The starting design is a 79-residue minibinder that rests mainly on its first two helices against its target, the type I secretion system ATPase HlyB from Pseudomonas syringae group genomosp. 3. Every structure and binding effect described here comes from computation, not from experiments at the bench.

Target sequence: MNDSEIGTQAPENAPRIDTGLASLVMLARFHQVAASPEQLAHEFGSPDQSLSQDSLLLAARKLGLKAKAAKTTTERLDRTPLPAIAADNNGGFFIIARLDQGKALIHDPLAQRPEVVTFEALQARWTGQLLLIRSEAGTPGESSREALQK

Starting design: DEAAEFFAKAKGKAEVSFLIAMFLHSFGLHSEGESLSEEDRRELRRLAELIIRGTPEERERYAREFIEFLDRLREEAAQ

Predicted structure:
Amino acid sequence: MNDSEIGTQAPENAPRIDTGLASLVMLARFHQVAASPEQLAHEFGSPDQSLSQDSLLLAARKLGLKAKAAKTTTERLDRTPLPAIAADNNGGFFIIARLDQGKALIHDPLAQRPEVVTFEALQARWTGQLLLIRSEAGTPGESSREALQK
Amino acid sequence: DEAAEFFAKAKGKAEVSFLIAMFLHSFGLHSEGESLSEEDRRELRRLAELIIRGTPEERERYAREFIEFLDRLREEAAQ
């Protein structure tokens, strides 16, 4: 006899984590840009669907960030601007934060905390696709002033 | 674990600050960050400042304390 029938009748206790959206919100906050996950999901998503790569790029640009996709390899990753959003083979996304001698510090929003992985483990899960996210003007105040002029 | 070593090898205050922010943001995703006491928030800020100002060896030491403190807070909230 299960007690699950008493409290809940829907899979609401396992709300889907949109890993791409979570990663974008984290990077936006780092660049000191306010980001509402609900508003972004509503504006750029579909009901019950995680944001696609194209939607994440559009969402980032709407927030005022520079965003572009790039394809690379673990061998060339040390020449790539980090942190960046990486496309997982499972269709999700995670953050590659920093590299050190064959290892990477990553954060998968599904994981409890950031983890260190070997390049071999990274290669096993990563498509090689990155979303490169940067602040548009380096200093937020400068961009705001020029935008108001227009 | 090995995560603390990444703080020591960061090449400047901006990278250190990002690493700190990443751990704090991850903590917020998996625990109600609004439940932290003012005392706990002050301790996290104190450790963060020590990490930013530290030499590479000090940075790794304080980062380890910072990460362990976050882990402890998360475990307590899960109980």
């Amino acid at each position: 006899m299960n007690d699950s029938e008493i409290g809940t009748q829907a899979p609401e206790n396992a709300p889907r984590i949109d890993t791409g959206l979570a990663s974008l919100v984290m990077l936006a906050r780092f660049h000191q840009v306010a980001a509402s996950p609900e508003q972004l999901a509503h504006e750029f998503g579909s009901p019950d669907q995680s944001l696609s790569q194209d939607s994440l790029l559009l969402a980032a640009r709407k927030l005022g960030l520079k965003a572009k996709a790039a394809k690379t390899t673990t061998e060339r990753l040390d020449r790539t601007p980090l942190p960046a959003i990486a496309a997982d083979n499972n269709g999700g996304f995670f953050i590659i934060a920093r590299l050190d001698q064959g290892k990477a510090l990553i954060h998968d929003p599904l994981a409890q905390r950031p983890e260190v992985v070997t390049f071999e483990a990274l290669q096993a899960r990563w498509t090689g696709q990155l979303l490169l996210i940067r602040s548009e003007a380096g200093t937020p105040g400068e961009s705001s002033r020029e935008a108001l002029q227009k | 674990d090995e995560a603390a070593e990444f703080f020591a090898k960061a090449k400047g205050k901006a990278e250190v600050s990002f690493l700190i922010a990443m751990f704090l943001h991850s903590f917020g995703l998996h625990s109600e960050g609004e439940s932290l006491s003012e005392e706990d928030r002050r301790e996290l800020r104190r450790l963060a400042e020590l990490i930013i100002r530290g030499t590479p060896e000090e940075r790794e030491r304080y980062a380890r304390e910072f990460i362990e403190f976050l882990d402890r807070l998360r475990e307590e909230a899960a109980q």

On the binder's first helix, Phe6 lies across the target's strands, touching Arg98, Leu105, Val116 and their neighbors. On the second, Phe18 meets the target's Phe30, and Met22 sits against its Leu105, His107 and Pro114. The binder's Glu2, Lys9 and Glu15 form salt bridges with the target's Lys103, Asp100 and Arg98, respectively. Each step makes swaps in the parent, the best design so far.

What happens with His25→Gln and His30→Pro? Predicted binding is about the same, so the parent stays. Gln25, on the second helix, keeps touching the target's Met26 and adds a hydrogen bond to its His107. In the following loop, proline gives up His30's hydrogen bonds to the target backbone at Pro109 and Ala111. Gain and loss may cancel.

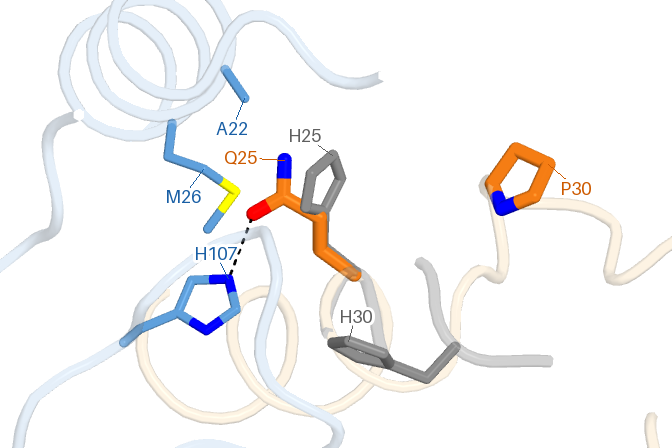
His25→Gln and His30→Pro near the target's Met26 and His107, with old side chains gray, new ones orange and target residues blue. The close-ups each come from a single predicted structure, whose polar contacts are dashed; only those that persist from model to model count as bonds in the text.

How do Phe18→Leu and Ala21→Asn fare? Computed binding goes up, and both carry forward. Leu18 still meets the target's Phe30 and Pro83 but trades its Leu27 for Met26, which Asn21 also grazes. The binder's Leu19 now reaches the target's Leu105. A smaller hydrophobic side chain at 18 may let the second helix settle better, though neither swap is tested alone.

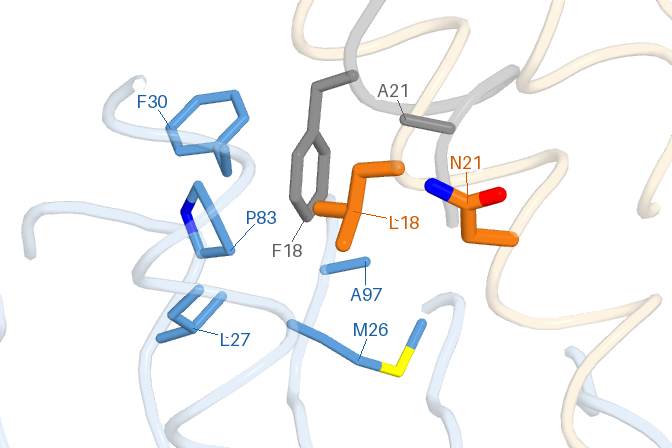
Phe18→Leu and Ala21→Asn beside the target's Met26, Leu27, Phe30 and Pro83.

What about His25→Phe with Leu29→Ala? The pair is predicted to weaken binding and is dropped. In this parent, His25 hydrogen-bonds to the target's His107. Phenylalanine cannot, and here it touches only the target's Ala22 and Met26. Both swapped positions also lose hold of the target's Pro109, so either could be responsible.

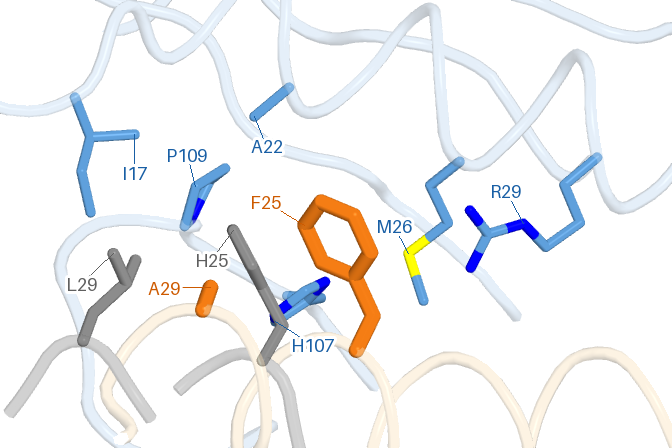
His25→Phe and Leu29→Ala with the target's Ala22, Met26, His107 and Pro109.

Where do Glu2→Lys, Glu15→Asp, Leu19→Ala and Arg74→Tyr lead? Predicted binding is much weaker, and the parent stands. Lys2 forfeits the salt bridge to the target's Lys103, and Ala19 scarcely reaches its Leu105. Asp15 still pairs with the target's Arg98, while Tyr74, on the fourth helix, hydrogen-bonds to the target backbone at Gln112. The charge reversal and thinner packing are plausible costs.

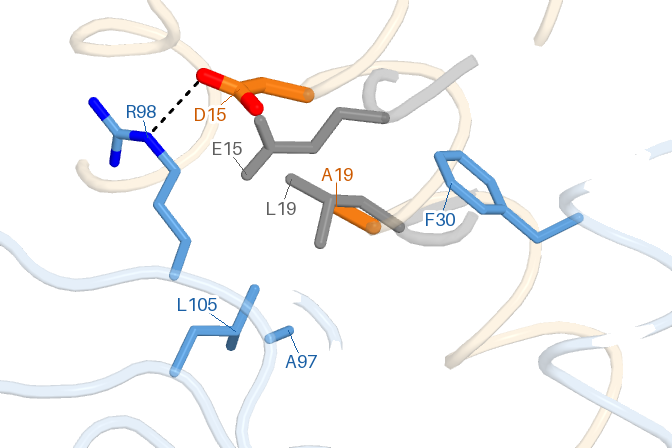
Glu15→Asp and Leu19→Ala near the target's Arg98 and Leu105.

What do Lys11→Val and Phe23→Gln do? Computed binding goes down sharply, and neither is kept. Valine removes a positive loop charge beside the target's Arg98. Gln23 still touches the target's Pro114 and adds a backbone hydrogen bond at its Gln112. But the binder shifts, and its Leu18 leaves the target's Met26. The aromatic ring at 23 may help hold the pose.

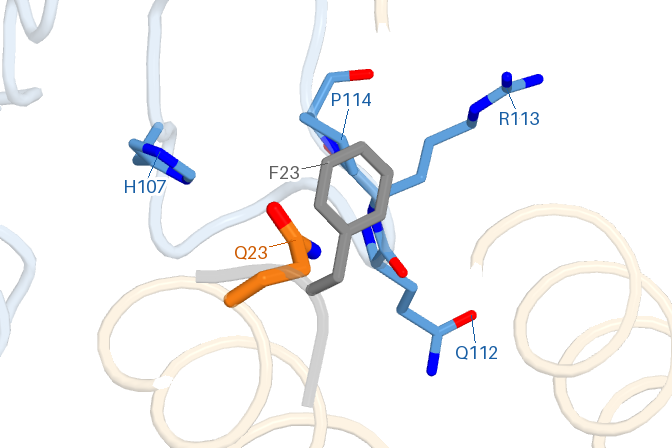
Phe23→Gln beside the target's Gln112 and Pro114.

And Lys11→Asp together with Ala14→Arg? Predicted binding is stronger, making this the new parent. Asp11 only brushes the target's Arg98, but it replaces a repelling charge with an attracting one. Arg14, on the second helix, rests on the target's Phe30 as alanine did, with a longer side chain to offer. Either could contribute.

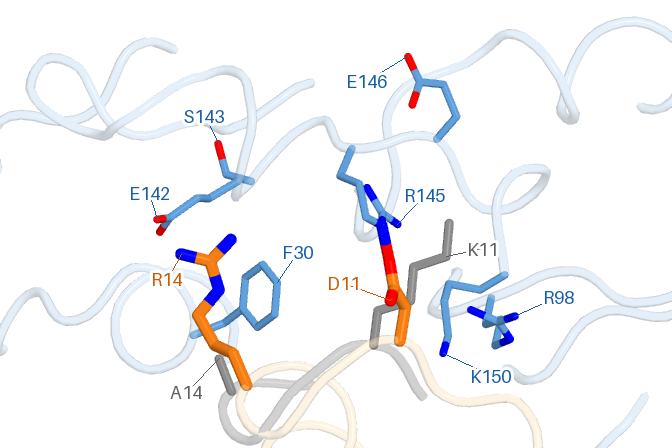
Lys11→Asp and Ala14→Arg with the target's Phe30 and Arg98.

Do Ala48→Ser and Ile52→Glu make a difference? Computed binding hardly moves, and the parent is retained. Both lie on the third helix, with no steady target contact before or after.

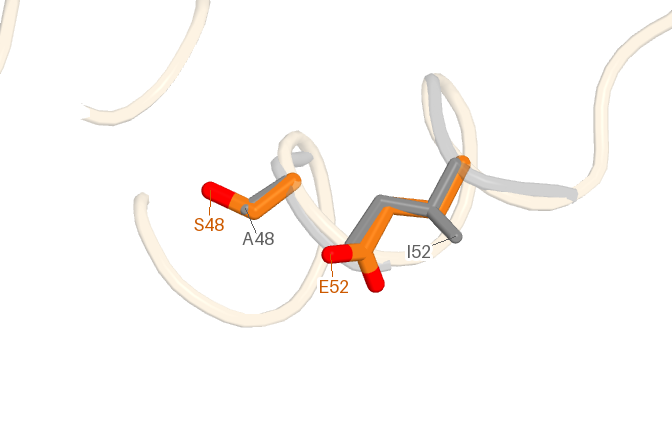
Ala48→Ser and Ile52→Glu, with no target residue close enough to draw.

What comes of Asp1→Ser, Asp11→Ser, Asn21→Tyr and Met22→Ile? Together they are predicted to weaken binding greatly, and all are discarded. Ser1 loses a salt bridge to the target's Arg113, and Ser11 removes the negative charge near its Arg98. Tyr21 touches the target's Met26, as asparagine did. Ile22 no longer reaches the target's Ala97 or Leu105, suggesting that methionine's long, flexible chain suits this spot better.

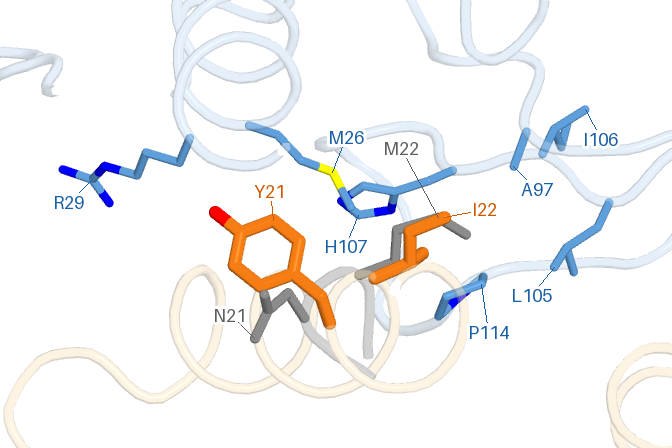
Met22→Ile and Asn21→Tyr among the target's Met26, Ala97, Leu105 and His107.

How does the design take Ala10→Gln, Leu18→Tyr, Phe23→Ile and Arg74→Gly? Predicted binding is far weaker, so the parent remains. No reliable pose emerges, leaving the new contacts unknown. The swaps disturb Leu18 against the target's Phe30, Phe23 against its Pro114 and Arg74's hydrogen bond to its Gln112, but the cause cannot be singled out.

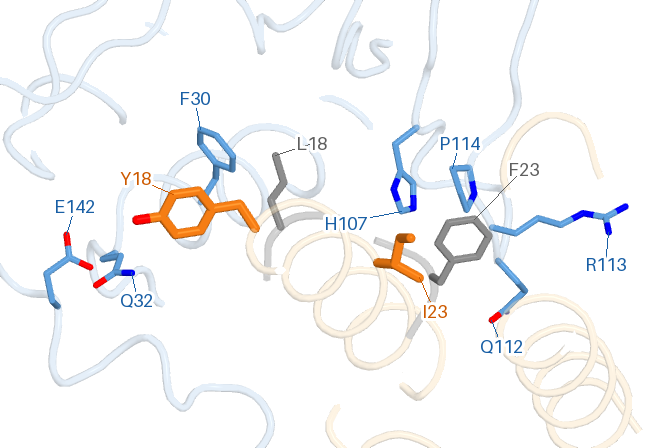
Leu18→Tyr and Phe23→Ile with the target's Phe30, Arg113 and Pro114.

What follows from Ala3→His and Arg45→Glu? Computed binding is essentially level, and the parent is unchanged. Alanine at 3 only skims the target, whereas histidine hydrogen-bonds to its backbone at Pro114. The binder's Asp1 meanwhile loses its salt bridge to the target's Arg113, perhaps offsetting that gain. Position 45 makes no steady contact either way.

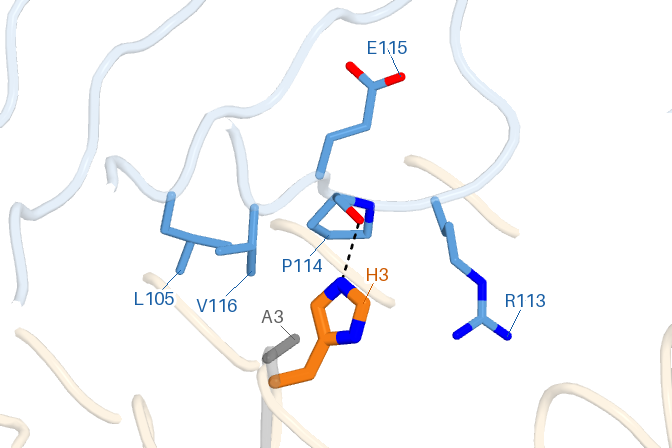
Ala3→His beside the target's Arg113, Pro114 and Val116.

What is the effect of Phe6→Tyr and Leu18→Lys? Computed binding goes down a long way, and both are set aside. Tyr6 keeps most of the ring's contacts and hydrogen-bonds to the target backbone at Lys103. Lys18 holds the target's Phe30 but loses its Met26 and Pro83. The pose shifts, costing the binder's Lys9 its backbone hydrogen bond at the target's Arg98. A charge on that hydrophobic patch is a likely problem, though the tyrosine may share the blame.

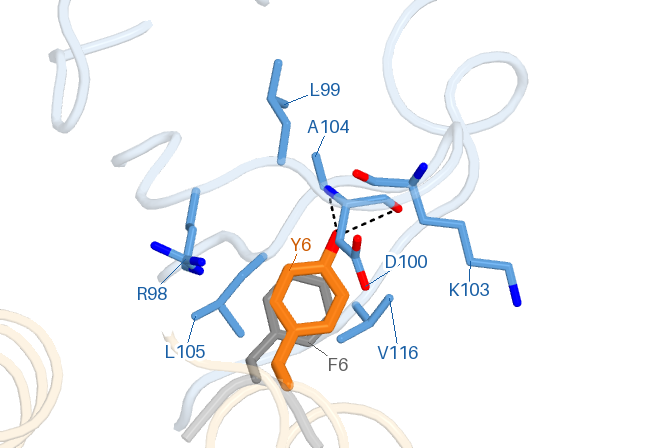
Phe6→Tyr against the target's Arg98, Lys103, Leu105 and Val116.

How about Asp11→Lys with Leu19→Trp? Predicted binding is little changed, and neither is adopted. Lys11 puts a positive charge back beside the target's Arg98, while Trp19 extends leucine's contact with the target's Leu105 to Arg98 as well. Broader packing may compensate for the repulsion.

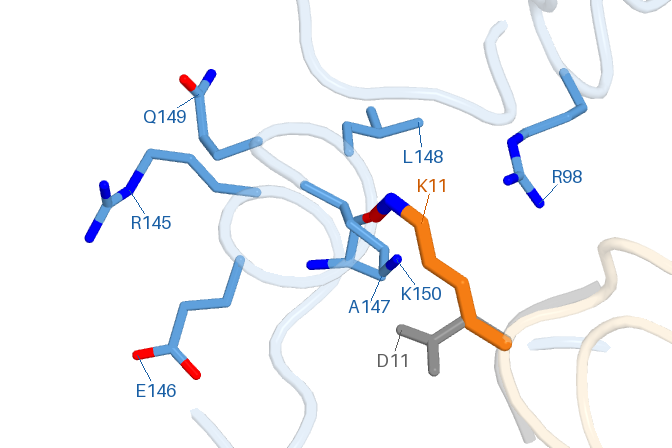
Asp11→Lys near the target's Arg98.

What do Leu19→Pro and Asp71→Glu bring? They are predicted to weaken binding severely, so the parent holds. Pro19 still touches the target's Leu105, and Glu71 preserves a salt bridge to its Arg113. However, the binder's Leu18 and His25 lose packing against the target's Met26 and His107, respectively. Proline lacks the backbone hydrogen a helix needs, so it probably distorts the second helix.

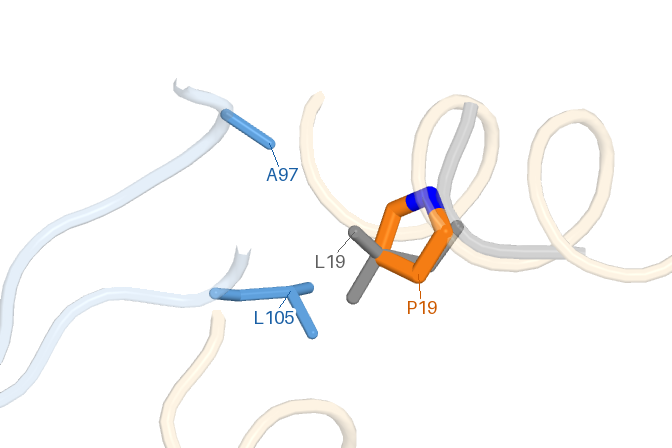
Leu19→Pro beside the target's Ala97 and Leu105.

What happens with Ala10→Leu and Glu15→Asp? Predicted binding is much weaker, and the pair is abandoned. Leu10 leans on the target's Arg98, which alanine only grazed. Asp15 retains the salt bridge to that arginine but loses glutamate's packing against it, and the binder's Leu18 again leaves the target's Met26. Both variants with Asp15 fare badly, hinting that length matters alongside charge.

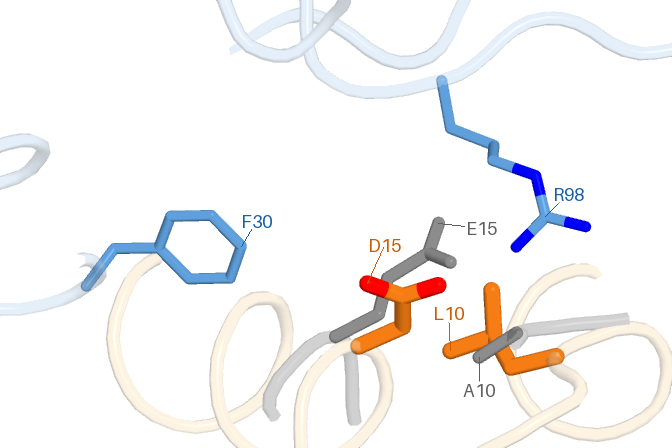
Ala10→Leu and Glu15→Asp with the target's Phe30 and Arg98.

Where do Ala3→His, Leu19→Phe, His25→Phe and Ala48→Ser leave the design? Computed binding goes up, and all four enter the parent. His3 again hydrogen-bonds to the target backbone at Pro114, and Phe19 spans the target's Arg98 and Leu105. Phe25 gives up a hydrogen bond but covers the target's Ala22, Met26, His107 and Pro109, more than it did when paired with Leu29→Ala. Ser48 makes no steady contact. His3 and Ser48 each appeared in a neutral step, so the rings are plausible contributors, though neither is isolated.

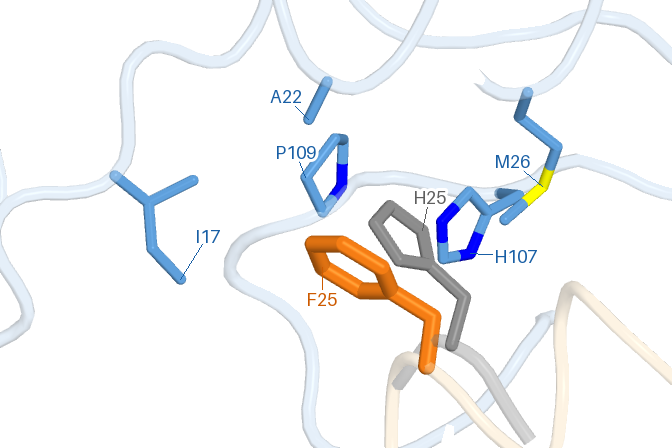
His25→Phe against the target's Ala22, Met26, His107 and Pro109.

What do Phe6→Gly and Glu15→Leu do? Predicted binding is far weaker, and the parent stays. The variant has no dependable pose from which to read contacts. Glycine removes the ring lying across the target's strands and tends to loosen helices, while leucine cannot form a salt bridge with the target's Arg98. Either loss could be serious.

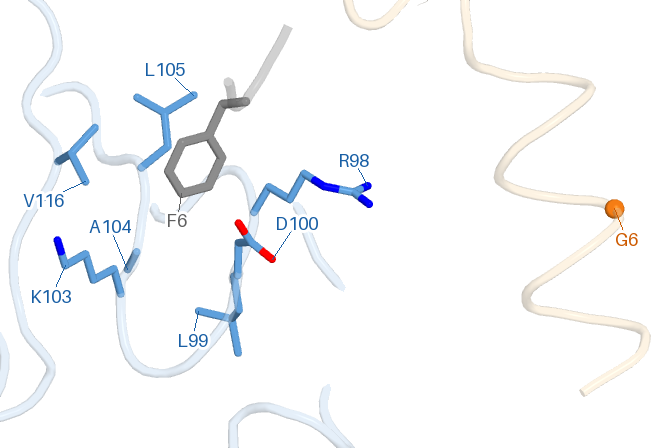
Phe6→Gly, laid onto the parent's pose, with the target's Arg98, Leu105 and Val116.

The best design overall carries Ala3→His, Lys11→Asp, Ala14→Arg, Phe18→Leu, Leu19→Phe, Ala21→Asn, His25→Phe and Ala48→Ser. Its predicted binding is far stronger than the start's, and its confidently modelled interface includes a salt bridge from Asp11 to the target's Arg98.

Final design: DEHAEFFAKADGKREVSLFINMFLFSFGLHSEGESLSEEDRRELRRLSELIIRGTPEERERYAREFIEFLDRLREEAAQ

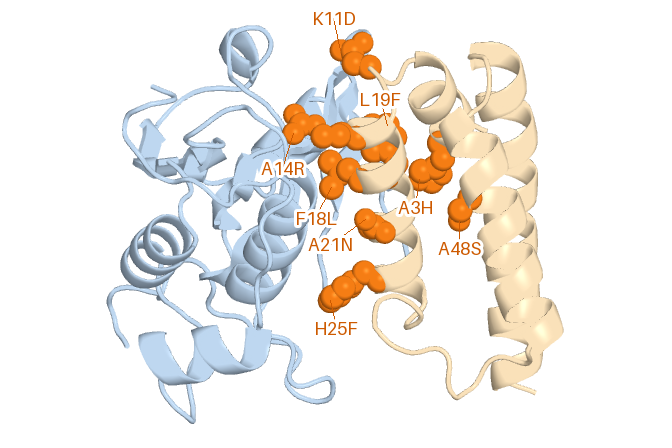
The final complex, with the target pale blue, the binder pale orange and side chains that differ from the start as orange spheres.

So what does this target want? The predictions favor a hydrophobic face on the binder's first two helices. Phe6 covers the target's strands, Leu18 fits against its Met26, Phe30 and Pro83, Met22 reaches its Ala97 and Leu105, and Phe23 rests on its Pro114. Position 19 accepts a large hydrophobic side chain, and phenylalanine can suit 25, at least with Leu29 retained. Around that face they favor complementary charges: Asp11 and Glu15 for the target's Arg98, Glu2 for its Lys103 and Lys9 for its Asp100.

The predictions argue against glycine at 6, lysine or tyrosine at 18, alanine or proline at 19, replacing Met22 or Phe23, and shortening or neutralizing Glu15. Each warning comes from swaps made in combination, so none is proven alone. They also suggest that an added hydrogen bond is a poor trade when the pose shifts and the central packing is lost.